Mutating a minibinder against an archaeal Lrp/AsnC regulator

The target is an Lrp/AsnC family transcriptional regulator from Euryarchaeota: MVVAFALIVGDAGKEKKILESLKSMKEVEEAYIVYGEYDIVVKVNVEQLKDLDPFLTEKIRNIDGVQMTSTMIAL

The starting design is an 87-residue minibinder: SSSADAALEALFRAMFGPDIDPAEIAKNKKLSADVIAAMARMMEGEPPDTLRRMISALEALVDSDEYSEEEKDKFREAIDIFRERLQ

This is the structural model for those sequences.
């Protein structure tokens, strides 16, 4: 299992819709709206490191209103 | 430089391992206190030694002059959660 944090910037007013979409994904363990330079912090759990980039690019970044993501991998 | 920078480095090494890239630490020290505290709280399931290291680092952030009392309260909330886990 690989744990990572995704930090998300979204369109103004879309934060709750983005959060709901994230929480429907099995790879999303936890997600919270936050304040500062990012809008949402997501704890992601995938089987292998190679699964992380496809999940980020094909699932998270395709959510309506997601503008930018930044990722940190936990050990 | 500052004591807050050292505390953030210690926190990130506790969360992400001792071999975290210094460039990632530098990028992450610009994160808001809200983001830092949220990430820390999401790590509450970690082993006791990791939680203790995170507490020590968060306490150093609370003791620094770099954060407002409002921001420090977010760090204190994470510390409280970890201490409950350790009991």
């Amino acid at each position: 299992m690989v744990v990572a944090f995704a930090l998300i910037v979204g369109d103004a007013g879309k934060e709750k819709k983005i959060l709901e979409s994230l929480k429907s994904m099995k790879e999303v363990e936890e997600a919270y709206i936050v304040y500062g330079e990012y809008d949402i912090v997501v704890k992601v759990n995938v089987e292998q490191l190679k699964d992380l980039d496809p999940f980020l690019t094909e699932k998270i970044r395709n959510i309506d209103g997601v503008q930018m993501t930044s990722t940190m991998i936990a050990l | 430089s500052s004591s807050a920078d050292a505390a953030l480095e210690a926190l990130f090494r506790a969360m992400f391992g001792p071999d975290i890239d210094p460039a990632e630490i530098a990028k992450n020290k610009k994160l808001s206190a809200d983001v830092i505290a949220a990430m820390a709280r999401m790590m509450e399931g970690e082993p006791p030694d990791t939680l203790r290291r995170m507490i020590s680092a968060l306490e150093a952030l609370v003791d620094s002059d770099e954060y407002s009392e409002e921001e420090k309260d977010k760090f204190r909330e994470a510390i409280d959660i970890f201490r409950e886990r350790l009991q």

The site lies across the target's strands and nearby loops. The strands supply the hydrophobic side chains of F5, L7, V41, M72 and I73, along with the more polar E30, Y32, K43, S70 and T71. The loops add V34 through Y38, plus A74 and L75 at the end of the chain. The binder meets this surface with its first three helices and a connecting loop.

All structures and binding outcomes here are computational predictions, and none has been measured. Each variant is made from the running best and compared with it, beginning with the starting design.

Q: Binder D21 sits in a loop and has no stable contact with the target. What does D21P do?

A: The mutation is expected to make little difference, so it is set aside. Proline makes no lasting contact either. Losing a charge and stiffening the backbone here seem to matter little to the interface.

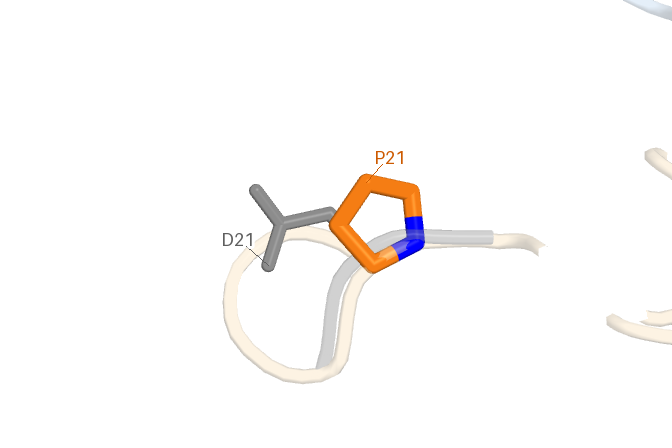
Close-up of D21P with the old side chain gray and the new one orange; target residues, blue in other close-ups, are too distant to be drawn. Here and below, any dashes link polar atoms that lie close in one sampled model; the text counts only contacts that most of the models share.

Q: Binder D34, in helix 3, rests against target V34 and Y35 and hydrogen bonds to the backbone of Y35. How does D34L fare?

A: It is expected to reduce affinity, and aspartate stays. The variant cannot be placed on the target with confidence, so its contacts are unknown. A leucine side chain cannot hydrogen bond, which may cost the binder an anchor on this target loop.

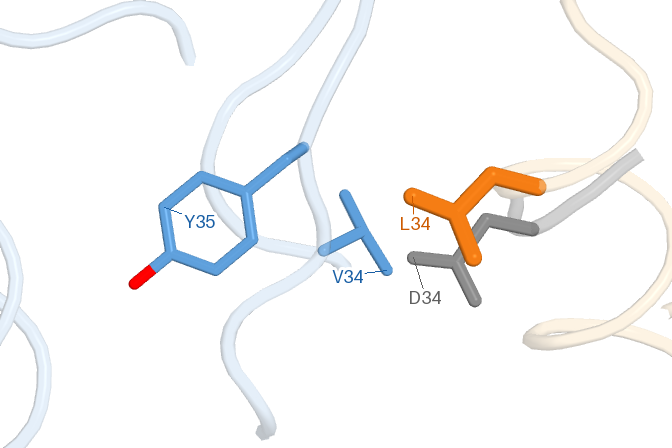
The binder's D34L mutation beside target V34 and Y35.

Q: Binder G17 is a loop residue that just grazes target L75. What happens with G17I?

A: This is expected to hurt, leaving the starting design as the running best. Again the model yields no reliable bound arrangement. Glycine allows backbone shapes that a branched residue resists, so isoleucine may strain the loop, though there are no contacts to check that against.

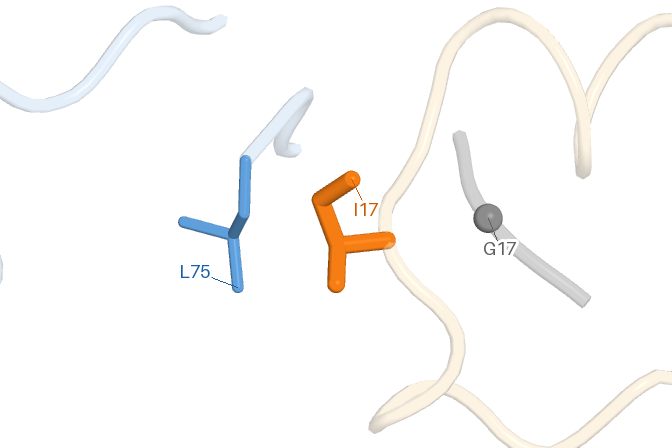
G17I on the binder, shown with target L75.

Q: In helix 2, binder N28 lies against target M72. What is the effect of N28A?

A: N28A is expected to enhance affinity, and the variant becomes the running best. Alanine itself only brushes M72, but binder F12 and E24 now meet that methionine, and binder K27 gains a hydrogen bond to the backbone of target T71. A smaller side chain probably lets its neighbors settle closer to the strand.

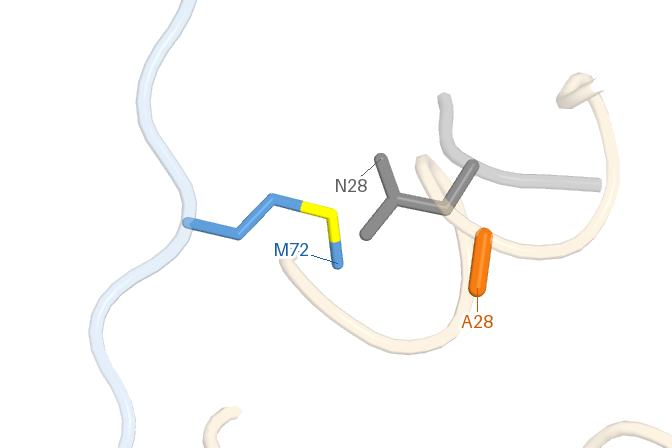
Close-up of N28A next to target M72.

Q: Binder A38, in helix 3, makes only faint contact with target Y32 and V34. What comes of A38N?

A: Predicted affinity is about the same, so alanine is retained. Asparagine sits more fully against target V34, while binder V35 loses its contact with target V41. The gain and the loss may simply cancel.

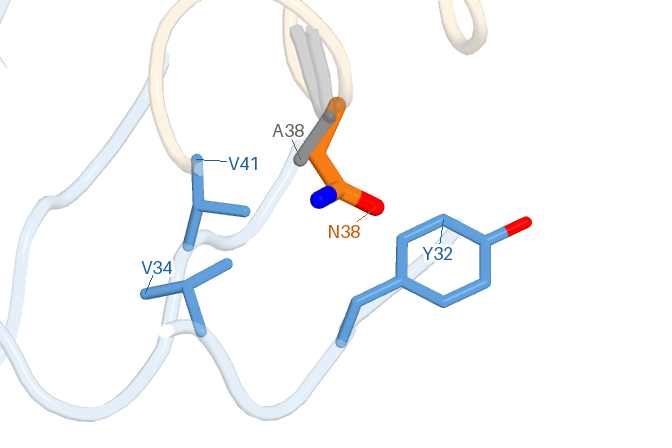
A38N with target Y32, V34 and V41 around it.

Q: Binder F16, in helix 1, presses against target F5, M72 and A74. How does F16L compare?

A: It is expected to help greatly, and F16L joins N28A in the running best. Leucine keeps those hydrophobic partners, and its backbone now hydrogen bonds to the backbone of target L75. Plausibly, a side chain that is smaller than the ring but still nonpolar lets the two main chains meet.

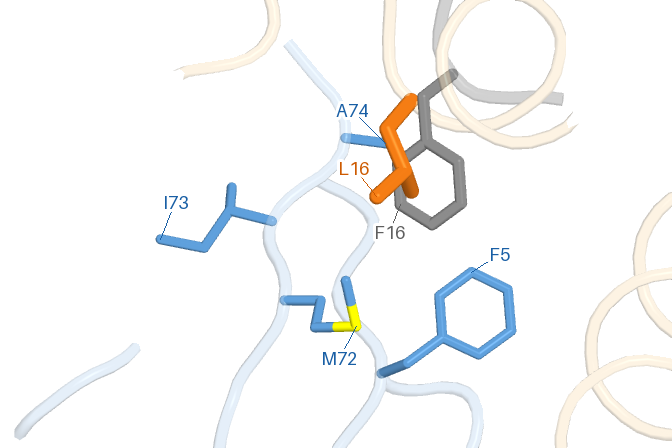
The F16L mutation among target F5, M72, I73 and A74.

Q: Binder K27, in helix 2, touches target M72 and hydrogen bonds to target S70 and the backbone of T71. What does K27R change?

A: No real shift in affinity is expected, and lysine stays. Arginine reproduces the same interactions. Both residues have a long stem ending in a hydrogen bond donor, which appears to be what this spot uses.

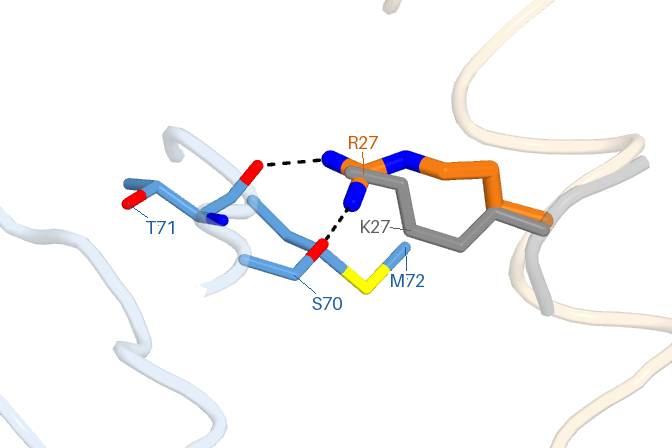
K27R alongside target S70, T71 and M72.

Q: In the running best, binder E24 of helix 2 only skims target T71 and M72. What about E24F?

A: The swap is expected to hurt and is dropped. Phenylalanine does lie against target M72 and I73, and binder M42 picks up a contact with target V42, so the contacts do not explain the result. More touching surface need not mean a better prediction.

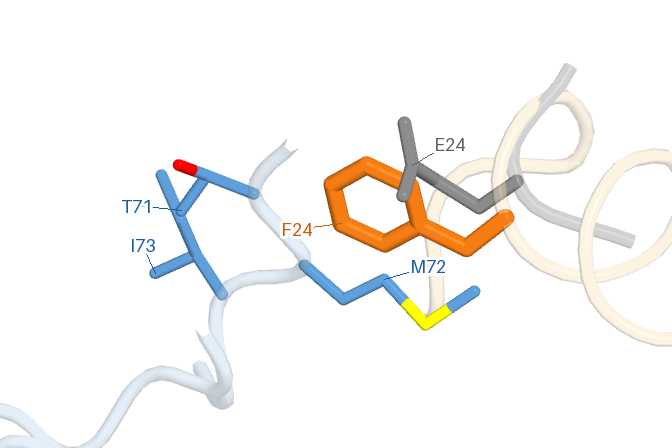
E24F shown with target T71, M72 and I73.

Q: Binder V35, in helix 3, nestles against target V34 and V41. Where does V35A lead?

A: Its expected effect is roughly neutral, and the running best is unchanged. Alanine scarcely reaches either valine, but new contacts form between binder L31 and target L7, binder M39 and target V41, and binder M43 and target K43. The neighbors seem to make up for the missing bulk.

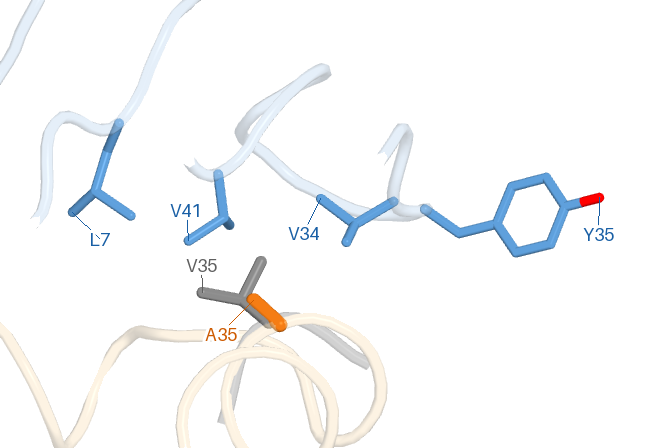
Binder V35A near target L7, V34, Y35 and V41.

Q: Binder A28, carried forward in helix 2, lightly touches target M72. How does A28R turn out?

A: Arginine is expected to reduce affinity sharply, so alanine remains. The new side chain contacts M72 and hydrogen bonds to the backbone of target T71, and binder L31 and M39 gain hydrophobic contacts. However, binder K27 loses its hydrogen bonds to target S70 and T71, and binder F12 leaves M72. Bulk here probably displaces useful neighbors, which also fits alanine's advantage over asparagine.

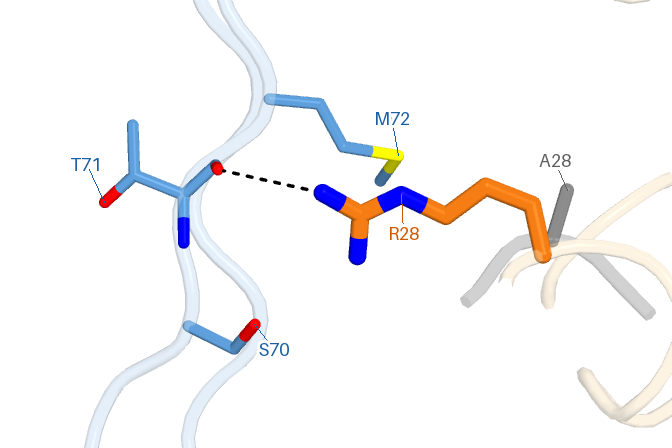
Close-up of A28R with target S70, T71 and M72.

Q: Binder L31, in the loop before helix 3, leans on target Y38. What follows from L31I?

A: This mutation is expected to hurt, and it is not kept. Isoleucine contacts target E37 instead of Y38, while binder D34 slips off target V34 and binder V35 off target V41. The two side chains are the same size, so branching closer to the backbone is the likely cause of the poorer fit.

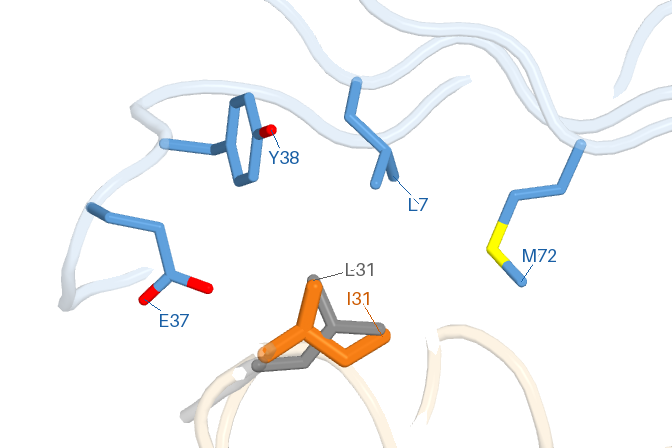
L31I amid target L7, E37, Y38 and M72.

Q: Binder L16, in helix 1, contacts target F5, M72 and A74 and shares a backbone hydrogen bond with target L75. What does L16D do?

A: It is expected to hurt badly, and leucine stays. Aspartate holds on to A74 alone, and the backbone bond disappears. A short, charged side chain is costly to bury, which likely makes it a poor partner for phenylalanine and methionine.

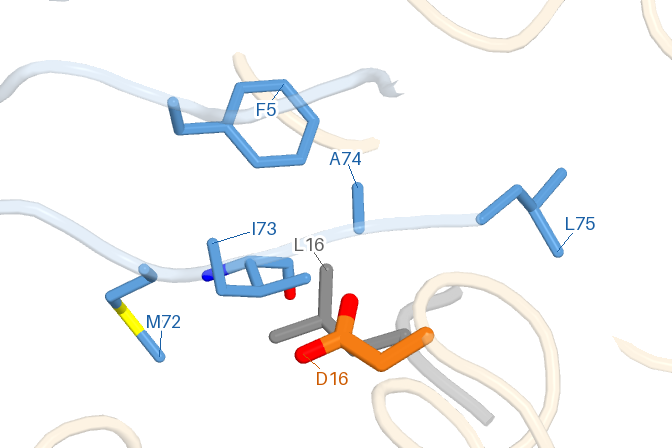
L16D with target F5, M72, I73, A74 and L75.

Q: Binder M42, in helix 3, reaches target F5, E30, A31, Y32, V41 and K43, and its backbone hydrogen bonds to K43. How does M42V do?

A: Valine is expected to reduce affinity by a wide margin and is discarded. It loses target A31, V41 and the bond to K43. Farther away, binder S32 and D34 give up their hydrogen bonds to the backbone of target Y35, although S32 finds target E37 and binder A38 and M39 gain contacts. The short, branched residue may force the helix to sit differently.

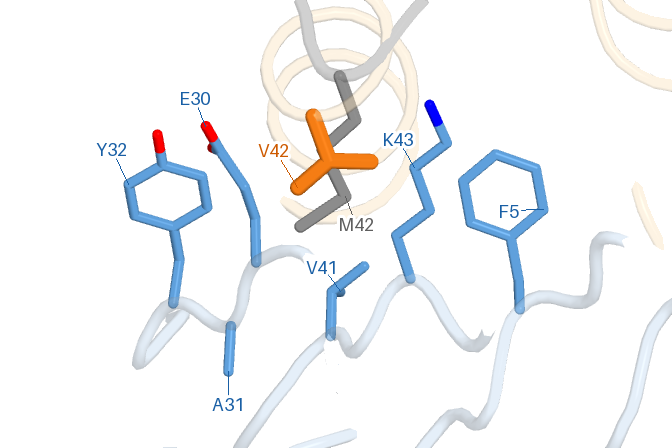
Binder M42V against target F5, E30, A31, Y32, V41 and K43.

Q: Glutamine is close to methionine in length. With binder M42 spanning that same target patch around F5, Y32 and V41, what is the result of M42Q?

A: This too is expected to hurt severely, so methionine is retained. Glutamine keeps the bond to target K43 and adds one to the backbone of target V41, but no longer nestles against A31 or V41. New contacts from binder V35, A38 and M39 do not rescue it. Taken with M42V, this suggests that the position needs both reach and nonpolar character.

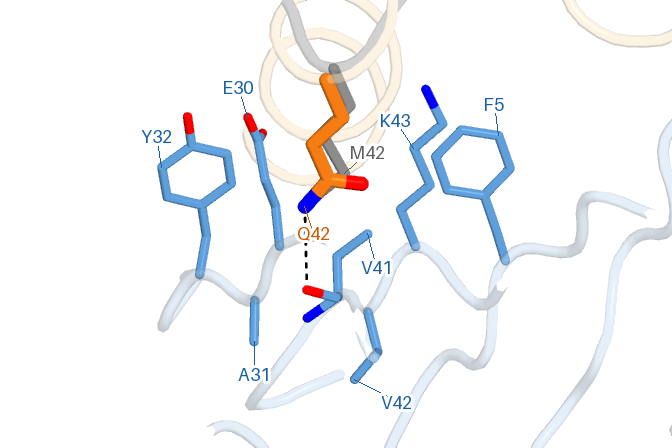
Binder M42Q with target F5, E30, A31, Y32, V41, V42 and K43.

Q: Binder V35 still touches target V34 and V41 from helix 3. What happens with V35I?

A: Affinity is expected to stay about level, and valine is kept. Isoleucine retains target V34 and trades V41 for Y38, while binder D34 loses its contact with target V34. Since alanine is also tolerated, this position appears forgiving about the size of an aliphatic side chain.

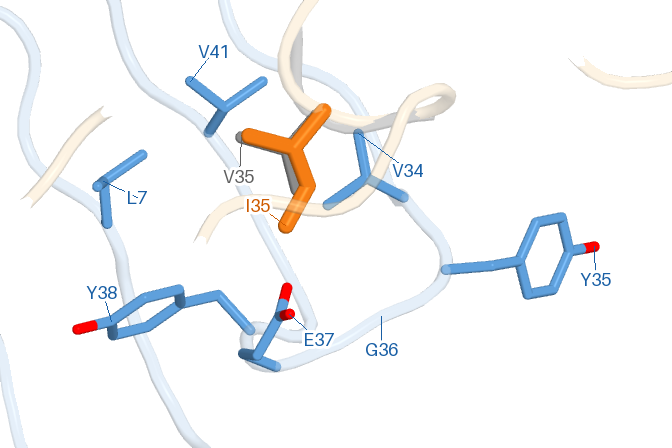
Binder V35I beside target L7, V34, Y35, G36, E37, Y38 and V41.

Q: Binder M39, in helix 3, lies against target F5. What is the effect of M39V?

A: The mutation is expected to reduce affinity substantially, and the running best stands. Valine still touches F5, so the contacts offer no explanation. It may fill the space less well or weaken the helix, as residues branched near the backbone often do.

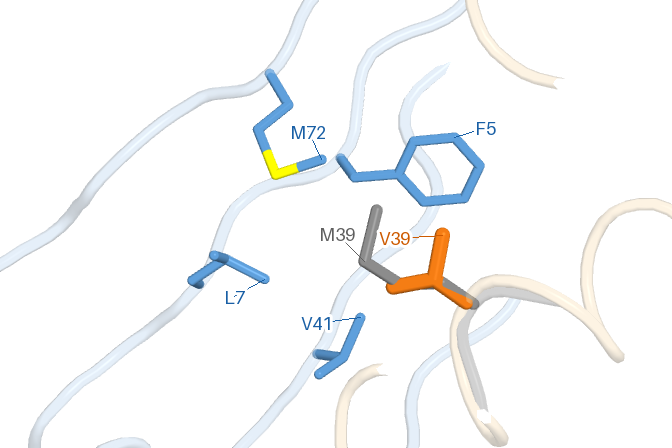
M39V shown with target F5, L7, V41 and M72.

Q: Binder E44, in the loop after helix 3, has no consistent partner on the target. What does E44R bring?

A: It is expected to help, and it enters the running best. Arginine forms a salt bridge with target E30, although binder V35 loses target V41 and binder M42 loses target A31. Replacing a negative charge near E30 with a positive one probably outweighs those losses.

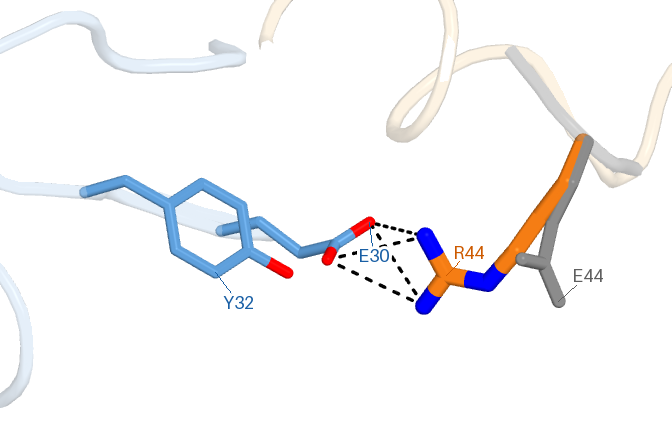
Close-up of E44R with target E30 and Y32.

The overall best design is F16L+N28A+E44R, a combination expected to enhance affinity greatly over the start, and its interface is predicted with confidence. Its sequence is: SSSADAALEALFRAMLGPDIDPAEIAKAKKLSADVIAAMARMMRGEPPDTLRRMISALEALVDSDEYSEEEKDKFREAIDIFRERLQ

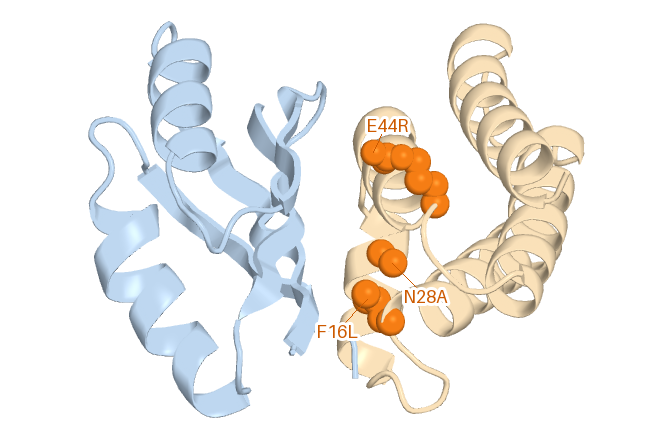
The whole final complex, with the target pale blue, the binder pale orange and the side chains that differ from the start as orange spheres.

For this target, the predictions favor a binder that covers target F5 and M72 with well-fitted nonpolar side chains. On the binder, that means leucine at 16 and methionine at 39 and 42, with F12 and M43 touching the same surface. Alanine is favored at binder position 28, apparently because it leaves room for a long hydrogen bond donor at 27, either lysine or arginine, to reach target S70 and T71.

Around that core, the favored binder has L31 against target Y38, polar S32 and D34 bonding to the backbone of target Y35, and arginine at 44 opposite target E30. Binder positions 21, 35 and 38 tolerate the substitutions tried. The predictions argue against a negative charge at binder position 16, a polar or shortened side chain at 42, bulk at 28, and large hydrophobic replacements for the acids at 24 and 34. They also disfavor branching next to the backbone at 17, 31, 39 and 42, where being hydrophobic is not enough and shape seems to count as well.